Designing a minibinder against the BON domain of ArfA

A strand at the edge of a sheet offers backbone groups that want hydrogen-bond partners, while the nonpolar side chains beside it want shelter from water. A binder has to serve both needs with a single fold. That is the problem posed by this site on the BON domain of the peptidoglycan-binding protein ArfA from Mycobacterium tuberculosis.

The target sequence is DPVVRSLDFSSAEPVFTASVPIPDFGLKVERDTVTLTGTAPSSEHKDAVKRAATSTWPDMKIVNNIEVTG

The starting minibinder, 81 residues long, is SPENIDLDVTKEGNLTITVTINGNITLPLNLKILKDLIKAFKKALKEYRKEGRLTKKIRRKFRREVRKVLRKYRKEIRAAQ

This is the structural model for those sequences.
């Protein structure tokens, strides 16, 4: 699994410490919605960004419009 | 600047922030930066709601807050490159 820090997190919270390859990453906020854009090499990378965004902004709706090319 | 950060109003009257990052994002650093940028946006949104429109004063205050955020993370941004 190429997702940062491996998905085998036996401890409390995962920490993303490496670069996630999302070329042309964009974020837009309107009302309480955060919309993510960009291109990811796999659905795992796309999902990891949404999980990180959801953890960062738990009170906002996250719309994940990142496209998968891999 | 490696980011493009725009404050705008939709035709529905909603204030928006748009952030585009050149290159790959680096978690957790880019999320910290984005989190602080959204705090700056919320300050601008509060003033926007009071004024009813996106004034030059609101834009100036927002740009000042953005500069503070980028200055705060300048060392880490350079190290990540």
């Amino acid at each position: 699994d190429p997702v940062v820090r491996s998905l085998d997190f036996s401890s409390a919270e995962p920490v993303f410490t490496a670069s996630v390859p999302i070329p042309d990453f964009g974020l837009k906020v309107e009302r309480d919605t955060v919309t993510l854009t960009g291109t990811a090499p796999s659905s795992e990378h796309k999902d990891a960004v949404k999980r990180a965004a959801t953890s960062t902004w738990p009170d906002m709706k996250i719309v994940n419009n990142i496209e998968v090319t891999g | 600047s490696p980011e493009n950060i725009d404050l705008d109003v939709t035709k529905e009257g909603n204030l928006t922030i748009t952030v585009t990052i050149n290159g790959n994002i680096t978690l957790p650093l880019n999320l910290k930066i984005l989190k602080d940028l959204i705090k700056a946006f919320k300050k601008a949104l509060k003033e926007y709601r009071k004024e009813g429109r996106l004034t030059k004063k609101i834009r100036r205050k927002f740009r000042r807050e953005v500069r503070k955020v980028l200055r705060k993370y300048r060392k880490e941004i350079r190290a990540a490159q």

The binder's second strand pairs with the target, with Ile17, Val19 and Ile21 making backbone hydrogen bonds to target Val29, Leu27 and Phe25, respectively. Its first helix covers the side chains of those target residues and reaches target Ala52, Thr56 and Trp57. Every structure and outcome here reflects a computed view of the interface, not a laboratory measurement. Below, target residues are labelled as such, and all others belong to the binder.

The first design changes Thr16 to Val, Thr20 to Asn and Ile38 to Val. Thr16 rests on target Lys28 and Glu30, Thr20 grazes target Phe25 and Gly26, and Ile38 meets target Val29 and Trp57. When introduced into this binder, the mutations have no appreciable effect on predicted binding, so the start remains the running best. The shorter Val38 loses target Val29, while the pose shifts and Glu3 reaches target Ser6 and Leu7, perhaps in compensation.

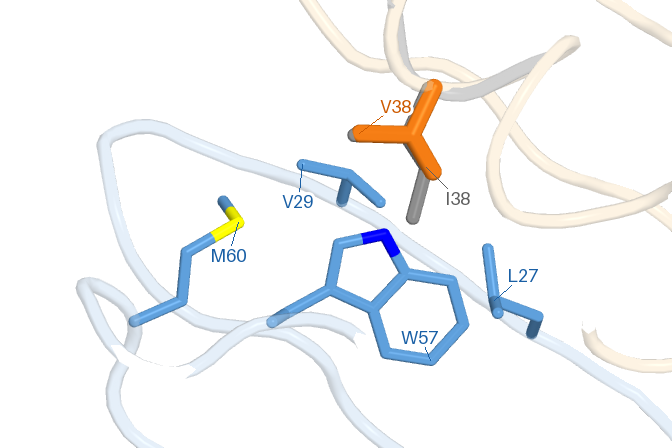
Ile38 to Val near target Leu27, Val29, Trp57 and Met60, with the old binder laid onto the new pose, the old side chain gray, the new one orange and target residues blue. Throughout, dashed lines are the polar contacts of just the one model drawn; a bond that most other predictions lack is treated as absent in the text.

Next come Ile17 to Met and Pro28 to Ala. Ile17 lies against target Val29, and Pro28, early in the first helix, brushes target Phe16 and Thr17. It seems that this pair, when placed in the running best, is probably unfavorable to predicted binding, and it is dropped. Met17 keeps the backbone bond but loses the packing, and Leu34 leaves target Phe25. These losses may outweigh new contacts around the binder's loop.

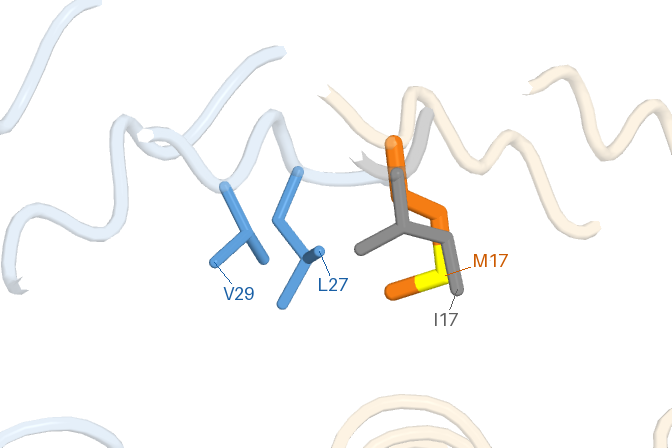
Ile17 to Met beside target Leu27 and Val29.

In the loop after the second strand, a design changes Asn24 to Trp and Ile25 to Trp. Asn24 sits on target Pro21, and Ile25 skims target Ile22. The modelled affinity trails that of the running best by a wide margin. Trp24 adds target Pro23, Trp25 makes only glancing contact, and Asn14 loses target Arg31. The contacts hardly explain so large a drop, though the loop may accommodate two bulky rings poorly.

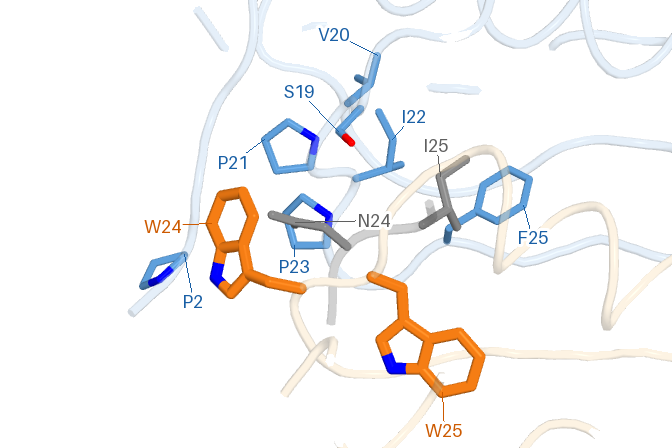
Asn24 to Trp and Ile25 to Trp near target Val20, Pro21, Ile22 and Pro23.

The same loop residues now change differently, Asn24 to His and Ile25 to Val, along with Thr10 to His, where threonine just reaches target Glu30. Following these mutations, the binder is predicted to bind far more weakly. It cannot be placed reliably on the target, so there are no new contacts to interpret. Replacing Asn24 is a suspect, but Ile25 has changed each time too.

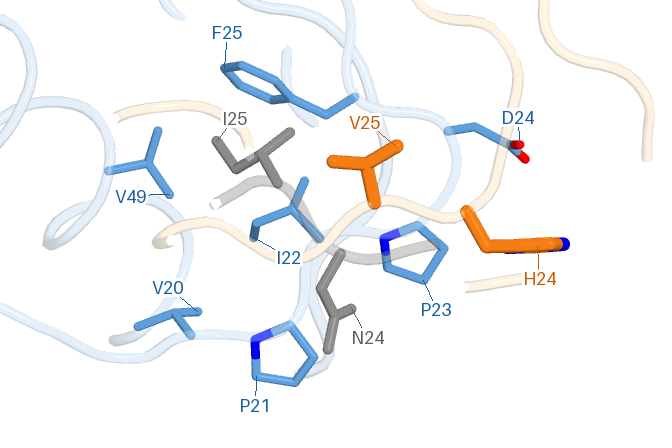
Ile25 to Val and Asn24 to His with target Val20 through Phe25 and Val49.

Another design combines Ile17 to Met, Asn22 to Thr, Leu34 to Gly and Ile38 to Val. Asn22 has no steady partner, Leu34 covers target Phe25, Leu27 and Trp57, and both isoleucines touch target Val29. The binder with these mutations is a stronger predicted hit and becomes the running best. Gly34 and Val38 give up packing, but Ile25 and Leu27 gain backbone hydrogen bonds to target Ile22 and Val20. A slimmer helix face may let the loop settle against the target, though no single mutation can take the credit.

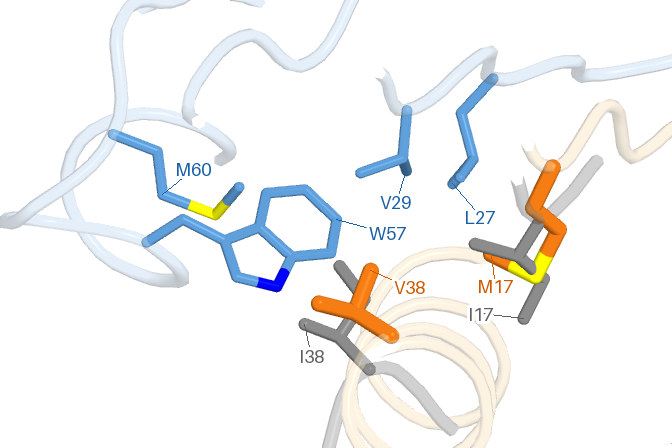
Ile17 to Met and Ile38 to Val near target Leu27, Val29, Trp57 and Met60.

On this new background come Pro28 to Ile and Lys35 to Tyr. Pro28 now contacts target Ala18, and Lys35 leans on target Thr56. According to the prediction, the pair makes the binder slightly better at holding the target, and both are carried forward. Ile28 meets target Phe9 and forms a backbone hydrogen bond with target Ala18, while Tyr35 adds target Val3. Proline has no amide hydrogen to donate, so replacing it plausibly allows the new bond.

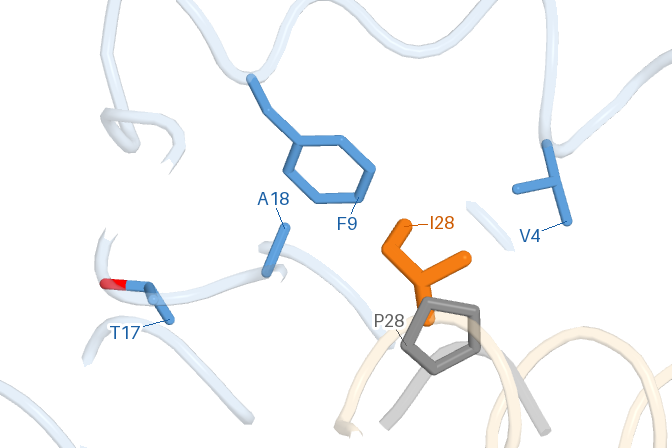
Pro28 to Ile among target Val4, Phe9, Thr17 and Ala18.

The following design makes Asn14 to Gln, Met17 to Leu, Leu27 to Met and Asn30 to Leu. Asn14 hydrogen-bonds to target Glu30, Met17 meets target Val29, Leu27 lies against target Ala18 and Val49, and Asn30 touches target Phe25. When introduced into this binder, the set impairs predicted binding. Met27 and Leu30 find new nonpolar neighbors, but Gln14 lacks the bond to target Glu30, and Gly23 loses a bond to target Asp24. The extra packing apparently does not repay the polar losses.

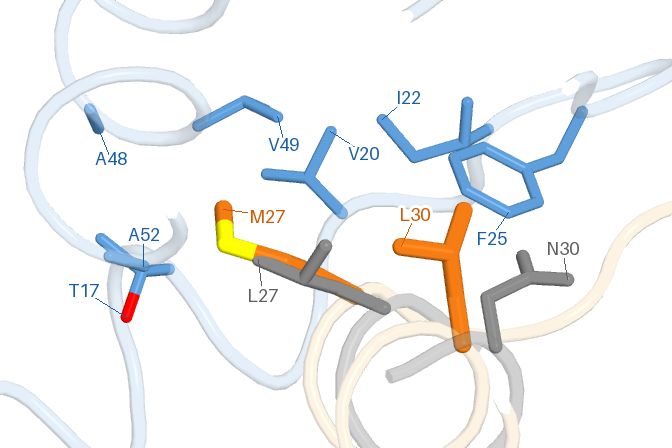
Leu27 to Met and Asn30 to Leu near target Thr17, Ile22, Phe25, Ala48 and Val49.

Now consider Thr20 to Leu, Tyr35 to Met and Val38 to Leu. Thr20 only grazes the target strand, Tyr35 contacts target Val3 and Thr56, and Val38 rests on target Trp57. In the running best, this combination seems strongly unfavorable to modelled binding. Leu20 reaches target Asp24 and Leu38 adds target Val29 and Met60, yet Ile21 and Gly23 lose their backbone bonds to target Phe25 and Asp24. Added bulk may be prying open the end of the strand pairing.

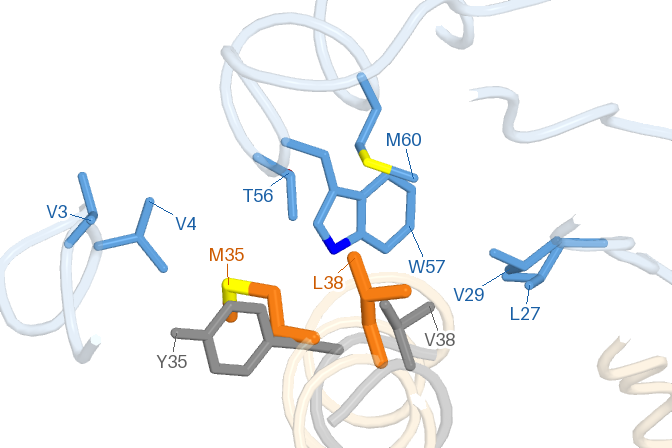
Tyr35 to Met and Val38 to Leu near target Val4, Val29, Thr56, Trp57 and Met60.

The next mutations are Asn14 to Ile, Val19 to Ile and Ile28 to Pro. The outgoing residues hydrogen-bond to target Glu30, Leu27 and Ala18, respectively, the latter two through the backbone. The computed affinity conferred by this set trails that of the running best. Ile19 behaves much like valine, but Ile14 and Pro28 cannot make their predecessors' bonds, and Leu27 loses its backbone bond to target Val20. Lost hydrogen bonding is again the likely cost.

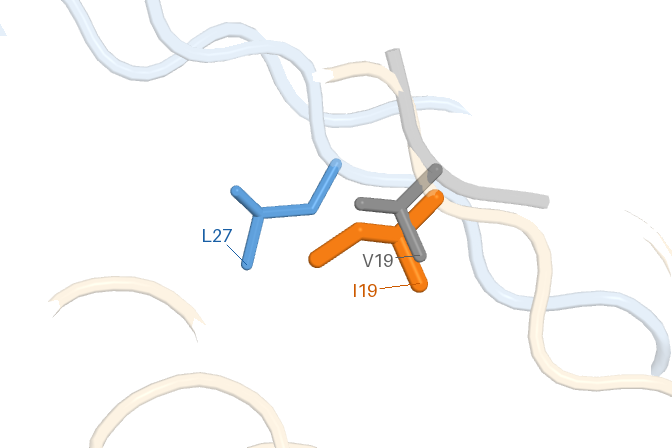
Val19 to Ile beside target Leu27.

Another design carries Thr10 to Ser, Thr16 to Val, Tyr35 to Lys and Lys42 to Arg. Both threonines lie by target Glu30, Tyr35 spans target Val3 and Thr56, and Lys42 forms a salt bridge with target Asp59. Following these mutations, the binder is expected to bind about as strongly as before, and they are not kept. Ser10 bonds to target Glu30 and Arg42 moves the salt bridge to target Asp32, while Gly23 lets go of target Asp24. Gains and losses may cancel.

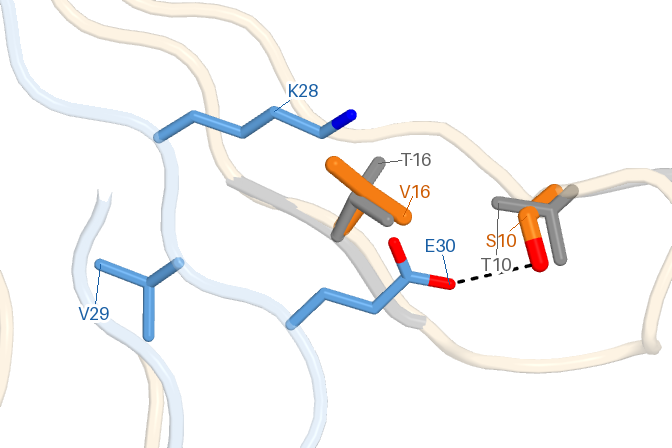
Thr16 to Val and Thr10 to Ser near target Lys28, Val29 and Glu30.

Met17 to Trp and Val38 to Trp replace residues that sit against target Val29 and Trp57, respectively. The binder with this pair is a far weaker predicted hit than the running best. It adopts a different pose, in which Trp17 abandons its strand partner for target Leu7, Asp8 and Phe9. The original arrangement probably has no room for both rings.

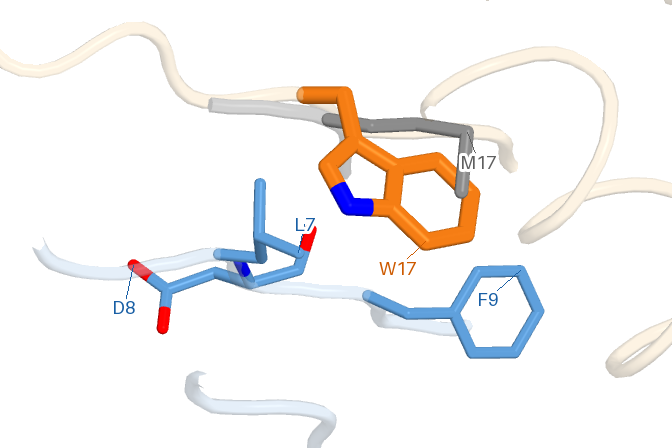
Met17 to Trp near target Leu7, Asp8 and Phe9, with the old binder laid onto the new pose.

Next are Thr16 to Lys, Gly23 to Tyr and Phe41 to Trp. Thr16 lies across target Lys28 and Glu30, Gly23 bonds to target Asp24, and Phe41 touches target Val29. According to the prediction, these make the binder no better or worse at holding the target, so the running best stands. Lys16 puts a like charge near target Lys28, and Tyr23 has no steady partner. Trp41 spreads onto target Glu30 and Arg31, which may help offset those costs.

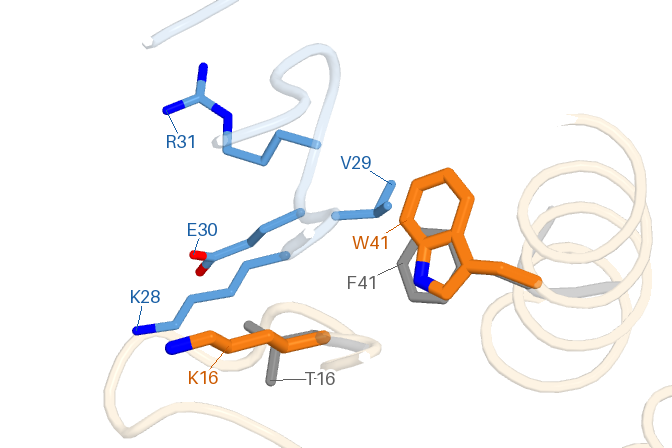
Thr16 to Lys and Phe41 to Trp along target Lys28 through Arg31.

A further design makes Thr16 to Pro, Gly23 to Lys, Ile28 to Ala and Tyr35 to Lys. Thr16 and Gly23 have the partners just described, Ile28 contacts target Phe9 and Ala18, and Tyr35 contacts target Val3 and Thr56. When introduced into this binder, the mutations severely impair predicted binding, and no trustworthy pose emerges. Proline fits poorly within a strand, making Pro16 a reasonable suspect, but there are no contacts to confirm it.

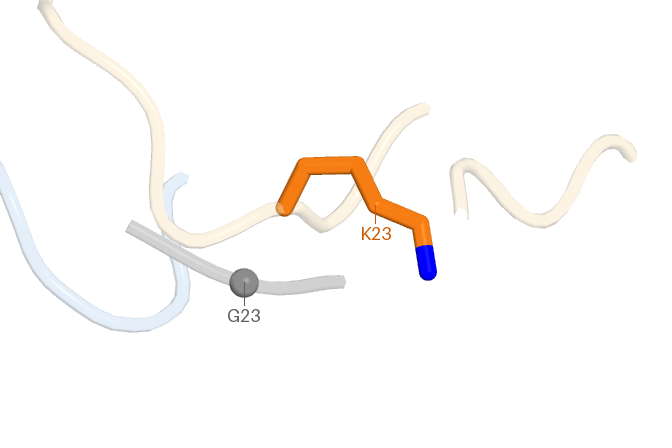
Gly23 to Lys, with the old binder laid onto the new pose and no target residue near enough to draw.

Thr18 to Val, Ile25 to Leu, Ile28 to Ala and Gly34 to Leu come together next. Thr18 and Gly34 both brush target Leu27, while Ile25 and Ile28 make backbone bonds to target Ile22 and Ala18. It seems that this set is inconsequential for predicted binding, and it is left behind. Leu34 regains target Phe25, Leu27 and Trp57, but Met17 and Val19 lose their packing. Helix and strand may be competing for the same nonpolar surface.

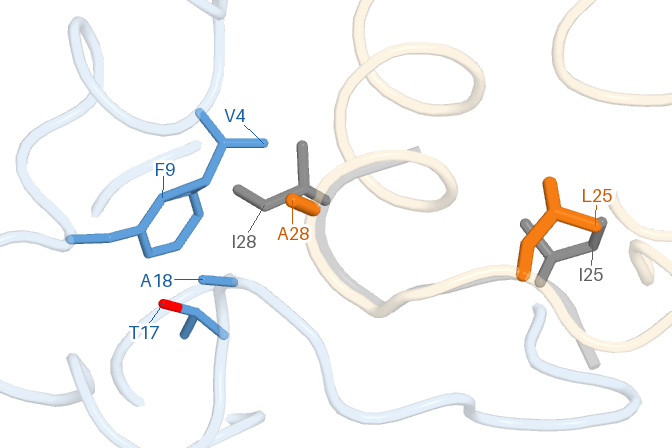
Ile28 to Ala and Ile25 to Leu with target Val4, Phe9, Thr17 and Ala18.

Another combination is Glu3 to Val, Thr16 to Val and Ile28 to Ala. Glu3 has no lasting target contact, Thr16 meets target Lys28 and Glu30, and Ile28 meets target Phe9 and Ala18. The predicted affinity exceeds that of the running best, and this design takes its place. Val3 makes no steady contact, Val16 keeps the same partners, and Ala28 keeps its backbone bond while giving up target Phe9. Lys42 also reaches target Met60, but these modest changes do not clearly explain the gain.

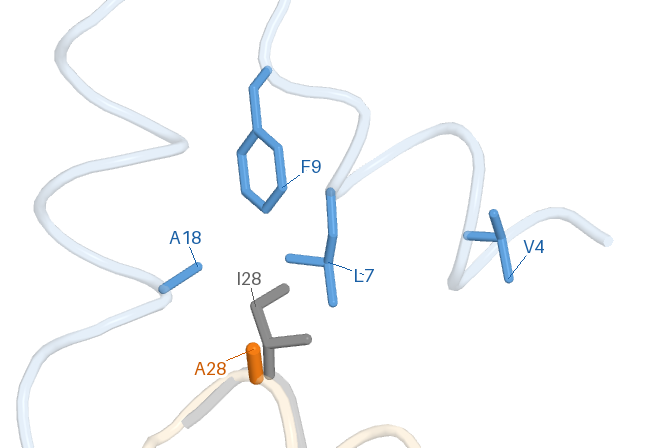
Ile28 to Ala near target Val4, Leu7, Phe9 and Ala18.

In the first helix, Asn30 to Phe and Tyr35 to Lys replace residues resting on target Phe25 and Thr56, respectively. Following these mutations, the modelled binder holds on about as strongly as before, and neither is retained. Phe30 extends to target Gly26 and Leu27, but the pose shifts and Ile25 loses its backbone bond to target Ile22. This looks like an even trade.

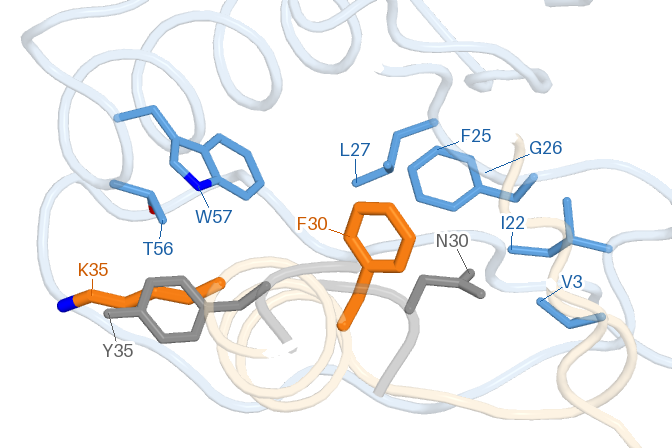
Asn30 to Phe and Tyr35 to Lys near target Phe25, Gly26, Leu27 and Thr56.

The next design has Thr18 to Glu, Thr22 to Ser, Ile25 to Met and Arg53 to Lys. Thr18 skims target Leu27 and Lys28, Thr22 skims target Asp24, Ile25 bonds to target Ile22, and Arg53 has no steady partner. This binder is a comparable predicted hit to the running best, which stays. Glu18 settles against target Lys28, and Met25 preserves the backbone bond, which presumably depends little on the side chain.

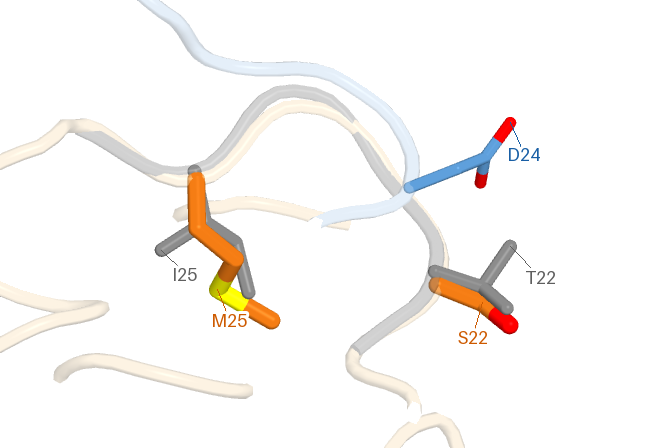
Ile25 to Met and Thr22 to Ser with target Asp24.

Now take Val16 to Leu, Thr22 to Tyr, Asn30 to Trp and Phe41 to Met. Val16 covers target Lys28 and Glu30, while the other three lie by target Asp24, Phe25 and Val29, respectively. According to the prediction, the set makes the binder worse at holding the target. Trp30 reaches as far as target Leu36 and Val49, but the pose shifts, Leu16 makes only light contact, and the loop loses its hold on target Ser19, Pro21 and Ile22. The larger side chains may gain surface by displacing the rest of the interface.

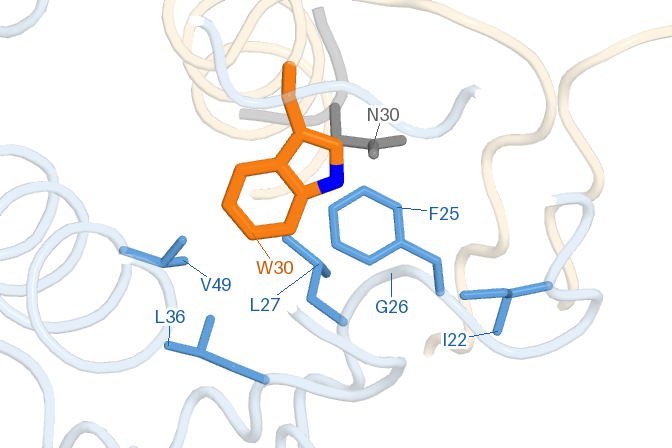
Asn30 to Trp among target Ile22, Phe25, Gly26, Leu27, Leu36 and Val49.

Another design brings Ile25 to Ala, Tyr35 to Lys and Ala79 to Lys. Ile25 bonds to target Ile22, Tyr35 leans on target Thr56, and Ala79, in the second helix, has no steady contact. When introduced into this binder, they have essentially no effect on predicted binding and are not adopted. Ala25 keeps the backbone bond and Lys35 contacts target Val3 and Thr56, so both seem able to do their predecessors' jobs.

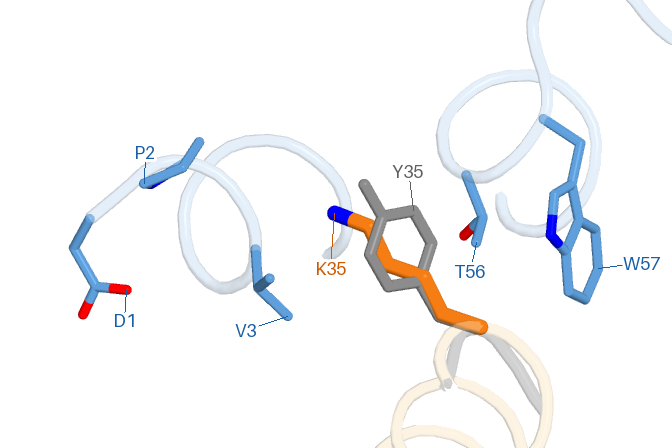
Tyr35 to Lys near target Asp1, Pro2, Val3, Thr56 and Trp57.

The best design overall is the one that adds Glu3 to Val, Thr16 to Val and Ile28 to Ala, while inheriting Met17, Thr22, Gly34, Tyr35 and Val38. It is predicted to bind far better than the start, and its interface is modelled with confidence.

Its sequence is SPVNIDLDVTKEGNLVMTVTITGNITLALNLKIGYDLVKAFKKALKEYRKEGRLTKKIRRKFRREVRKVLRKYRKEIRAAQ

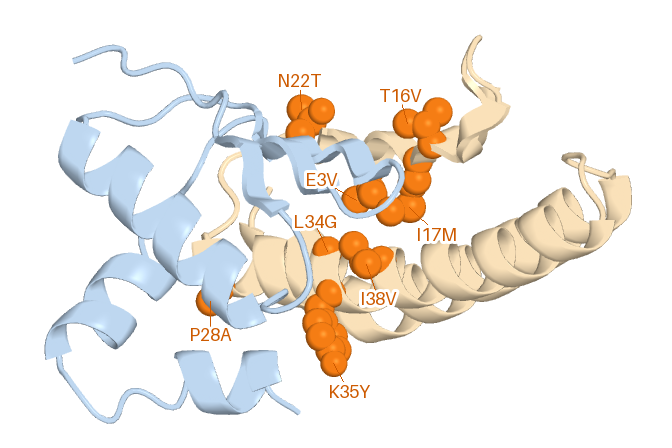
The whole final complex, with the target pale blue, the binder pale orange and side chains that differ from the start as orange spheres.

The predictions favor, above all, a long run of backbone hydrogen bonds. Binder positions 17, 19 and 21 pair with target Val29, Leu27 and Phe25, and positions 23, 25, 27 and 28 continue along target Asp24, Ile22, Val20 and Ala18. The favored side chains are Val at 16, Met at 17 and Ala at 28, with Asn14 to bond to target Glu30 and Asn24 against target Pro21. Once the loop is seated, position 25 accepts aliphatic side chains of several sizes.

On the helix, the predictions favor modest bulk: Leu31 and Val38 against target Trp57, with Gly34 between them, an aromatic residue at 41 against target Val29, and a positive charge at 42 near a target aspartate. Position 35 takes Tyr or Lys. They disfavor proline at 16, restoring proline at 28, replacing Asn14 or Asn24, tryptophan at 17 or 30, and Leu or Trp at 38, although each preference is inferred from mutations made in groups. Against this target, extra packing is not expected to help when it costs backbone pairing.